The site on this target poses a mixed chemical problem: a greasy patch of phenylalanine, leucine and valine lies among many positively charged lysines and arginines, with a few acidic and polar residues between them. A binder has to bury the first kind of surface without leaving the second unsatisfied. The target is a bacterial type II toxin of the RelE/ParE family, and the binder is an antibody Fv. Every structure and every outcome here is computed; nothing has been measured at the bench.

Target sequence: MHFTFSESASRDVKKLPKNIQKRLRTKLRHCQSAAEPLSFGKRLSKHQVATHRFRVGAYRLLVKQTGQELRILRVRHRKDVYKT

Starting design, heavy-chain then light-chain: VH: QVQLVQSGAEVKKPGSSVKVSCKASGGKLSNSVVSWVRQAPGQGLEWMGWILTFFQLANYAQKFQGRVIITADESSNTAYMELNSLKSEDTAVYYCAKAYNKNLGGIPVYDNQALEIWGQGTMVTVSS VL: DIVLTQTPLSLPVSLGDQASISCRSSQSLLDDNGNTNLHWYLQKPGQSPKLLIYKLSNRASGVPDRFSGSGSGTDFTLKISRVEAEDLGVYFCSQNKQSFPLTFGAGTKLELK

Residues are numbered sequentially along each chain. In the starting model, heavy-chain CDR-H2 lies over target Phe5, Val13, Leu24 and Leu28, CDR-H3 runs past Glu7, Ser10 and Lys14, and the light-chain touches His2, Lys64 and Glu69. This design is the first reference.

## Round 1: heavy-chain Gln56

The substitution is glycine in place of Gln56, in CDR-H2. It comes out level with the reference in the prediction, so the reference stays. Gln56 packs against target Arg29, while glycine, with no side chain, only grazes it. That contact seems to be worth little here.

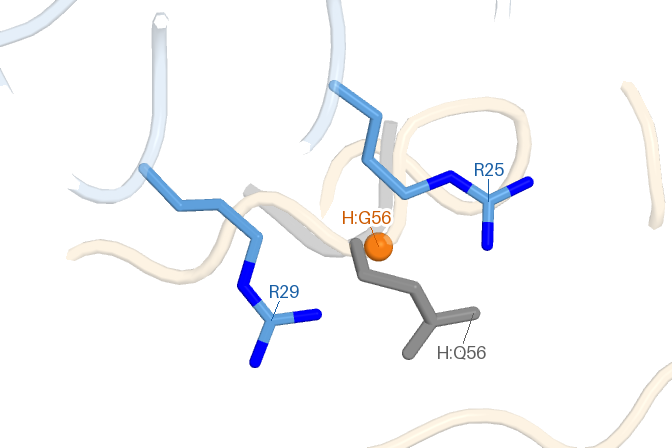
Heavy-chain glycine (orange) in place of Gln56 (gray), with target Arg25 and Arg29 in blue. These views use one predicted model apiece and draw its polar contacts as dashes; the description keeps to bonds found in a majority of the models.

## Round 2: heavy-chain Phe55, Gly105 and Ile107

Three substitutions go in together: glutamate in place of Phe55 in CDR-H2, and asparagine in place of Gly105 and methionine in place of Ile107 in CDR-H3. The trio comes out far behind in the prediction and is dropped. In the reference, Phe55 packs among target Phe5, Val13, Leu24, Arg25 and Leu28, Gly105 makes a backbone hydrogen bond to Lys14, and Ile107 packs on Ser10, Val13 and Lys14. The variant yields no reliable binding arrangement, so its contacts cannot be read. A charged glutamate probably suits that greasy pocket poorly, but the three changes are not separated.

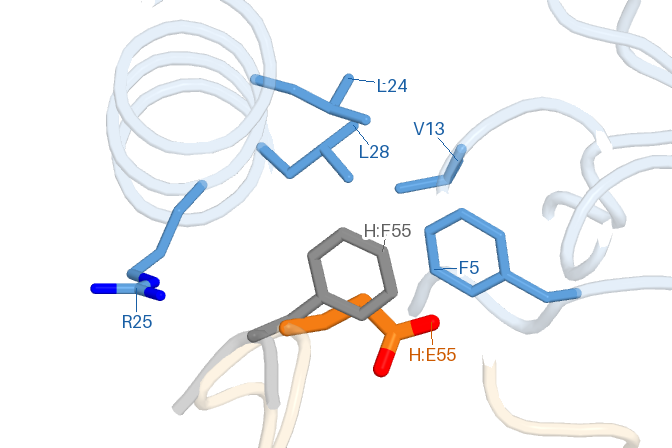
Heavy-chain glutamate in place of Phe55, laid onto the earlier design's pose, with target Phe5, Val13, Leu24, Arg25 and Leu28.

## Round 3: heavy-chain Pro108

With serine in place of Pro108, in CDR-H3, the prediction shows no real difference, and the reference is kept. Pro108 makes a backbone hydrogen bond to target Ser10; Ser108 has only a marginal contact there, and neighboring Val109 loses its packing on Glu7. Neither contact appears decisive.

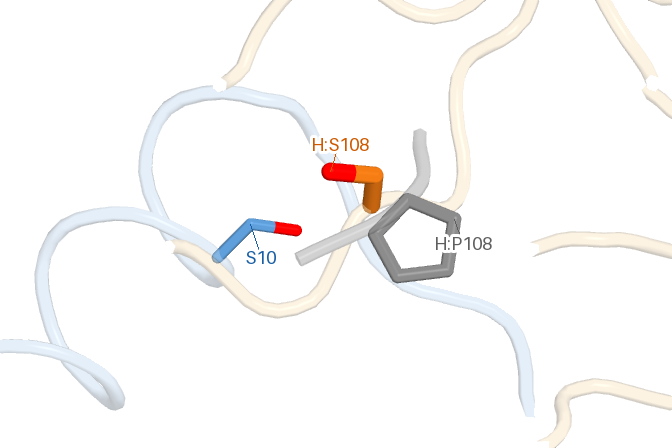
Heavy-chain serine in place of Pro108, with target Ser10.

## Round 4: light-chain Ser99 and Phe100

This round puts lysine in place of Ser99 and leucine in place of Phe100, both in CDR-L3. The pair comes out neither ahead nor behind in the prediction, and is not carried forward. Ser99's hydrogen bond to target Glu69 disappears, and Lys99 finds no lasting partner. Leu100 still packs on His2, as Phe100 does, plausibly because both are nonpolar. Heavy-chain Tyr110 also gains a backbone-to-backbone hydrogen bond with Phe5.

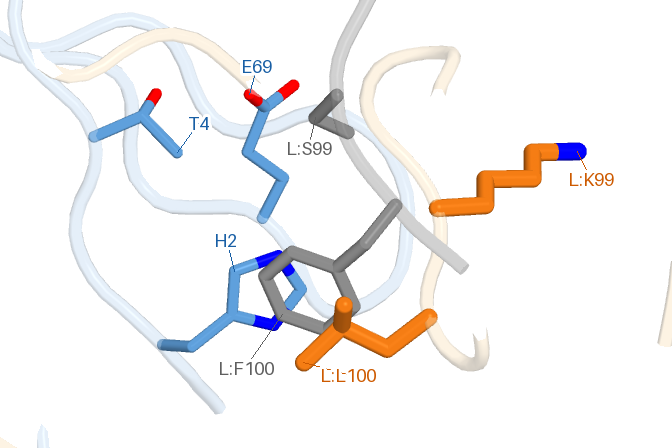
Light-chain lysine in place of Ser99 and leucine in place of Phe100, with target His2, Thr4 and Glu69.

## Round 5: heavy-chain Leu104 and Ile107

Methionine in place of Leu104 and leucine in place of Ile107, both in CDR-H3, come out about even with the reference in the prediction; it stays unchanged. Residue 104 sits at the edge of the interface, near target Glu7 and Arg11 as leucine and near Glu7 alone as methionine. Leu107 keeps the packing on Ser10 and Val13 but loses Lys14, and Leu52 no longer packs on Phe5. Swapping one nonpolar side chain for another of similar size may simply change little.

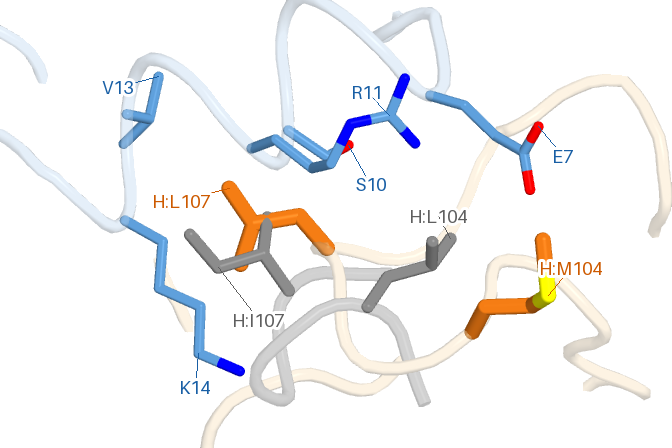
Heavy-chain methionine in place of Leu104 and leucine in place of Ile107, with target Glu7, Ser10, Arg11, Val13 and Lys14.

## Round 6: heavy-chain Leu57

Glutamate in place of Leu57, in CDR-H2, is tested alone. It falls far behind in the prediction, and the reference stands. Leu57 packs on target Leu28, Arg29 and Gln32; with Glu57 no dependable pose emerges. The likely cost is nonpolar packing, which the nearby positive charge of Arg29 does not make up for.

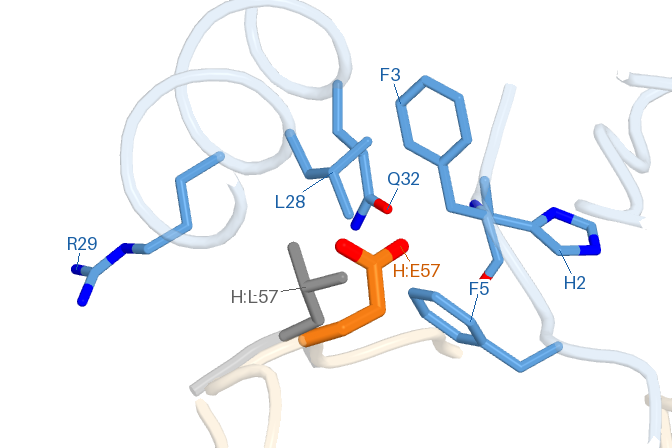
Heavy-chain glutamate in place of Leu57, laid onto the earlier design's pose, with target His2, Phe3, Phe5, Leu28, Arg29 and Gln32.

## Round 7: heavy-chain Ile107 and light-chain Asn33

The substitutions are serine in place of heavy-chain Ile107 and glutamate in place of light-chain Asn33, in CDR-L1. Together they come out ahead in the prediction, and both are carried into a new reference. Ile107's packing on target Ser10, Val13 and Lys14 gives way to a Ser107 side-chain hydrogen bond to the backbone of Ser10, plus packing on Lys14. Asn33 only grazes Arg71, whereas Glu33 packs on Ser6 and Glu7 and hydrogen-bonds to Ser8 and to the backbone of Glu7 and Ser8, despite sitting near Glu7's like charge. Light-chain Asn35 gains a hydrogen bond to Glu7, while Ser99 loses its own to Glu69. The new polar contacts may explain the gain, though neither change can claim it alone.

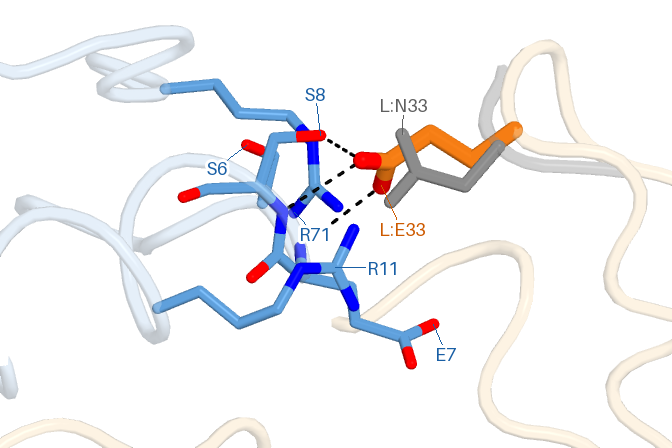
Light-chain glutamate in place of Asn33, the old binder laid onto the new pose, with target Ser6, Glu7, Ser8, Arg11 and Arg71.

## Round 8: heavy-chain Leu104

Aspartate in place of Leu104 leaves the prediction essentially where it was, and the reference is retained. Leu104 just reaches target Lys14; Asp104 has no lasting contact at all, even with that oppositely charged lysine nearby. The position seems too peripheral to matter much.

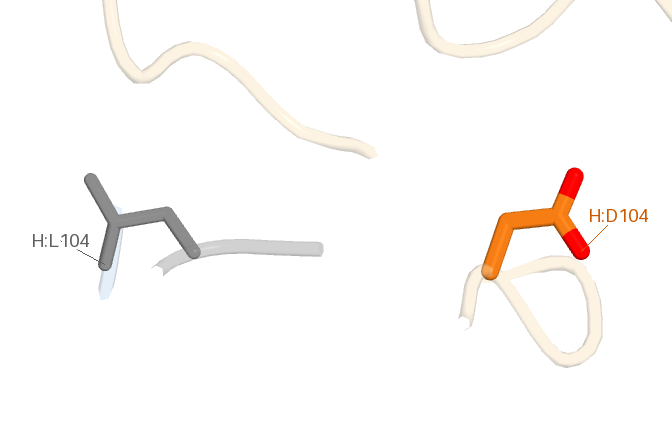
Heavy-chain aspartate in place of Leu104, the old binder laid onto the new pose, with no target residue close enough to be drawn.

## Round 9: heavy-chain Leu52 and Val109

Isoleucine replaces Leu52 in CDR-H2, and tyrosine replaces Val109 in CDR-H3. In the prediction the pair comes out ahead, and both become part of the reference. Leu52 skims target Phe3 and Phe5, while Ile52 packs on Phe5. Val109 packs on Phe5, Ser10 and Val13; Tyr109 packs on Glu7 instead. Elsewhere, heavy-chain Asn59 gains a hydrogen bond to His2 and light-chain Asp32 a salt bridge with Lys64, while light-chain Phe100 loses His2. The added polar contacts may help, but the credit cannot be divided.

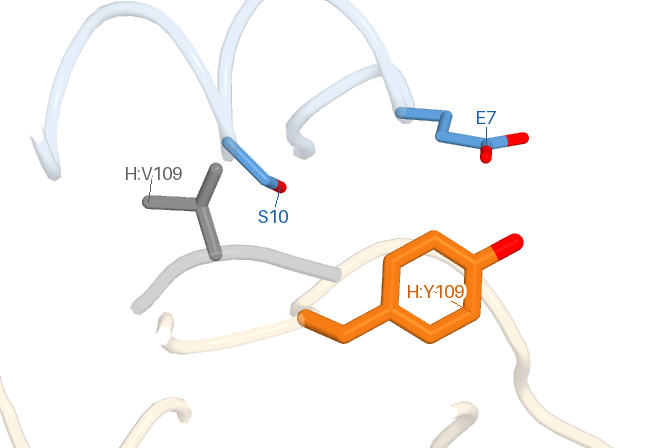
Heavy-chain tyrosine in place of Val109, the old binder laid onto the new pose, with target Glu7 and Ser10.

## Round 10: heavy-chain Leu57 and Tyr110

Here threonine stands in place of Leu57 and aspartate in place of Tyr110, in CDR-H3. The prediction puts the pair far behind, so neither is kept. Leu57 packs on target Leu28, Arg29 and Gln32; Tyr110 packs on Phe5 and makes a backbone hydrogen bond to Ser10. No trustworthy pose replaces these. Both changes give up nonpolar surface, a plausible cause, but their shares stay unknown.

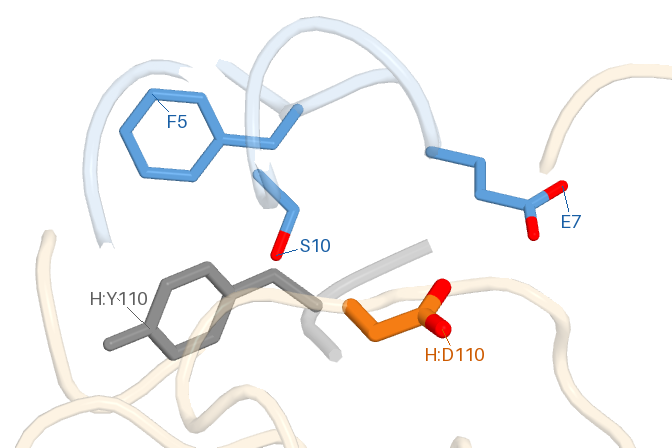
Heavy-chain aspartate in place of Tyr110, with target Phe5, Glu7 and Ser10.

## Round 11: heavy-chain Gln56

Glycine in place of Gln56 returns, now on the updated reference. This time it comes out ahead in the prediction and is carried forward. Gln56 packs on target Arg29 and makes a backbone hydrogen bond to it; Gly56 merely brushes it. Meanwhile framework Glu74 gains a salt bridge with Arg25, and this pairing of opposite charges may offset the loss. The same substitution came out level in round 1, so its effect depends on its surroundings.

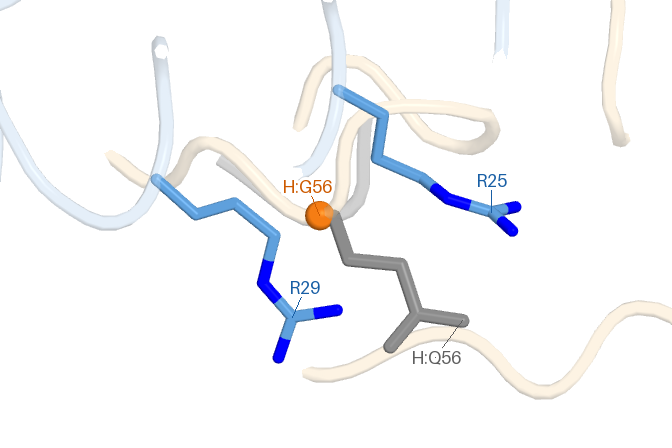
Heavy-chain glycine in place of Gln56, with target Arg25 and Arg29.

## Round 12: heavy-chain Asn31, Tyr100 and Asp111

Three substitutions arrive together: aspartate in place of Asn31 in CDR-H1, and arginine in place of Tyr100 and valine in place of Asp111 in CDR-H3. They come out ahead in the prediction, and all three join the reference. Asn31 has no lasting contact, but Asp31 forms a salt bridge with target Lys14, a natural match of charges. Residue 100 contacts nothing steadily before or after. Asp111 gives up a salt bridge with Arg71, and Val111 packs on Thr4. Tyr109 takes over the packing on Phe5 and the backbone hydrogen bond to Ser10 that Tyr110 loses. No single change can be credited.

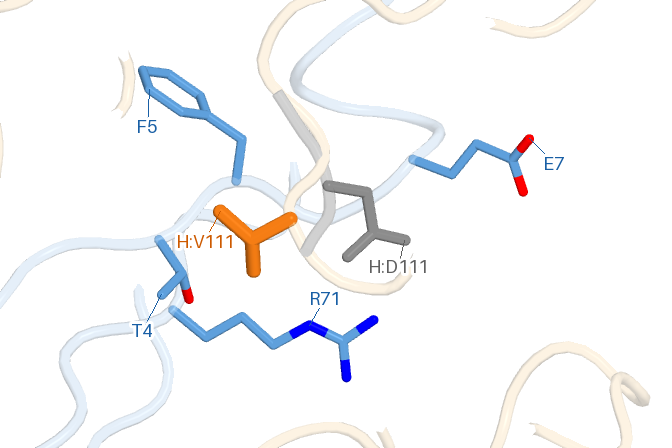
Heavy-chain valine in place of Asp111, with target Thr4, Phe5, Glu7 and Arg71.

## Round 13: heavy-chain Leu57 and Ala58

Tryptophan in place of Leu57 and histidine in place of Ala58, both in CDR-H2, come out clearly behind in the prediction, and the reference holds. Trp57 packs on target Phe3, Phe5 and Leu28 but leaves Arg29 and Gln32. Ala58's backbone hydrogen bond to Gln32 is gone, and His58 finds no replacement. Ile52 loses Phe5, Phe55 loses Leu28 and Val111 loses Thr4, perhaps because the bulkier side chains crowd their neighbors. New contacts to Arg71 and His2 do not compensate.

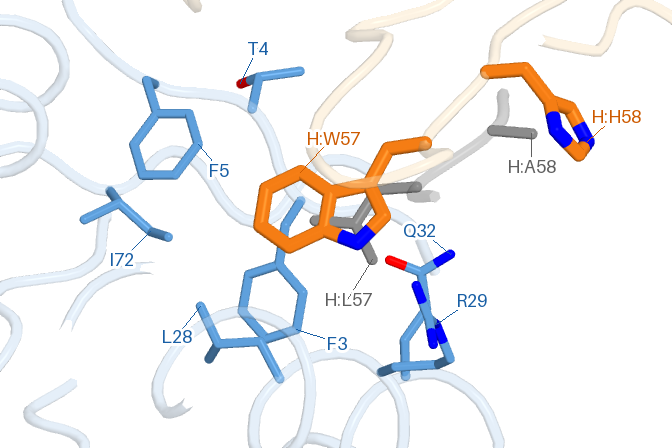
Heavy-chain tryptophan in place of Leu57 and histidine in place of Ala58, with target Phe3, Thr4, Phe5, Leu28, Arg29, Gln32 and Ile72.

## Round 14: heavy-chain Leu57 and Ala58, light-chain Asp32

The set is proline in place of Leu57, aspartate in place of Ala58, and serine in place of light-chain Asp32. It lands far behind in the prediction and is discarded. The reference has Leu57 packed on target Leu28, Arg29 and Gln32, Ala58's backbone hydrogen-bonded to Gln32, and Asp32 only skirting Arg71. The variant offers no pose worth interpreting. Losing leucine's packing is a likely factor, but the three changes are not separated.

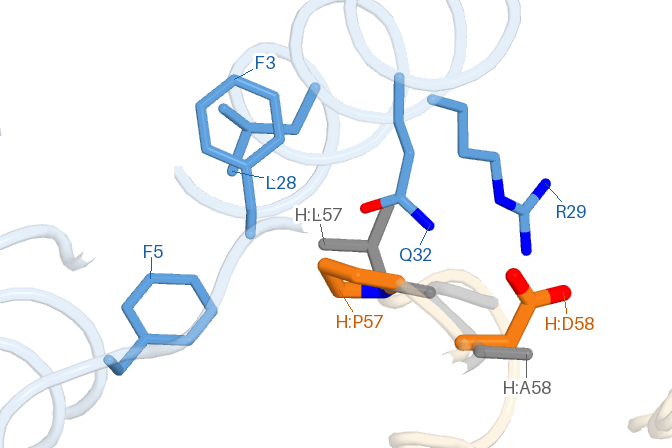
Heavy-chain proline in place of Leu57 and aspartate in place of Ala58, laid onto the earlier design's pose, with target Phe3, Phe5, Leu28, Arg29 and Gln32.

## Round 15: heavy-chain Phe55 and Gly105

Valine goes in place of both Phe55 and Gly105. The prediction has this pair far behind, and the reference is unchanged. Phe55 packs on target Phe5, Val13, Leu24, Arg25 and Leu28, with a backbone hydrogen bond to Arg29; Val55 keeps only Phe5. Residue 105 has no lasting contact either way. The whole pose shifts, with Phe54 leaving Gln21 and Arg25 for Ser10, Val13 and Lys14. Valine is probably too small to fill phenylalanine's place.

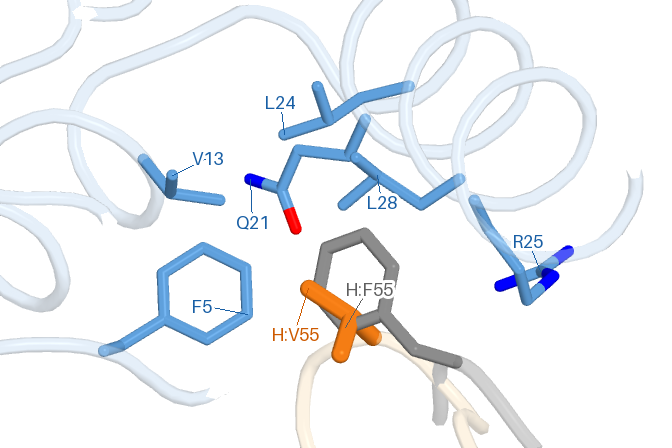
Heavy-chain valine in place of Phe55, with target Phe5, Val13, Gln21, Leu24, Arg25 and Leu28.

## What this target wants

The reference from round 12 is the final design, and it comes out far ahead of the starting design in the prediction. It carries heavy-chain Asp31, Ile52, Gly56, Arg100, Ser107, Tyr109 and Val111, and light-chain Glu33.

Final design, heavy-chain then light-chain: VH: QVQLVQSGAEVKKPGSSVKVSCKASGGKLSDSVVSWVRQAPGQGLEWMGWIITFFGLANYAQKFQGRVIITADESSNTAYMELNSLKSEDTAVYYCAKARNKNLGGSPYYVNQALEIWGQGTMVTVSS VL: DIVLTQTPLSLPVSLGDQASISCRSSQSLLDDEGNTNLHWYLQKPGQSPKLLIYKLSNRASGVPDRFSGSGSGTDFTLKISRVEAEDLGVYFCSQNKQSFPLTFGAGTKLELK

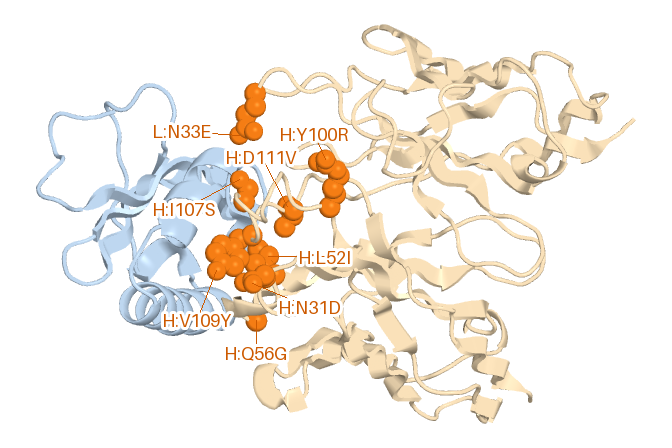
The whole final complex, target pale blue and binder pale orange, with the side chains that differ from the start as orange spheres.

The predictions favor a greasy anchor in CDR-H2. Heavy-chain 55 wants a large aromatic: glutamate and valine both fall far behind, though each was tested with partners. Position 57 wants leucine. Glutamate fails there alone, and threonine, tryptophan and proline all fall behind in company. Ala58, which reaches target Gln32 through its backbone, is best left alone, although it was only ever changed alongside Leu57. Glycine at 56 is acceptable, and favorable in the later background.

In CDR-H3, tyrosine at 109, serine at 107 and valine at 111 all belong to sets that come out ahead. In the final model Tyr109 packs on target Phe5, Ser10 and Val13. Tyr110 is worth keeping, since aspartate there was part of a failed pair. Position 104 tolerates change.

Around the edges, acidic side chains suit the target's basic residues when they actually meet them: in the final model, heavy-chain Asp31 pairs with Lys14, framework Glu74 with Arg25, and light-chain Glu33 with Arg71, though Glu33 also sits near Glu7. Light-chain 99 and 100 accept change in the one background tested.

What to avoid is charge, or lost bulk, in the greasy center at 55 and 57.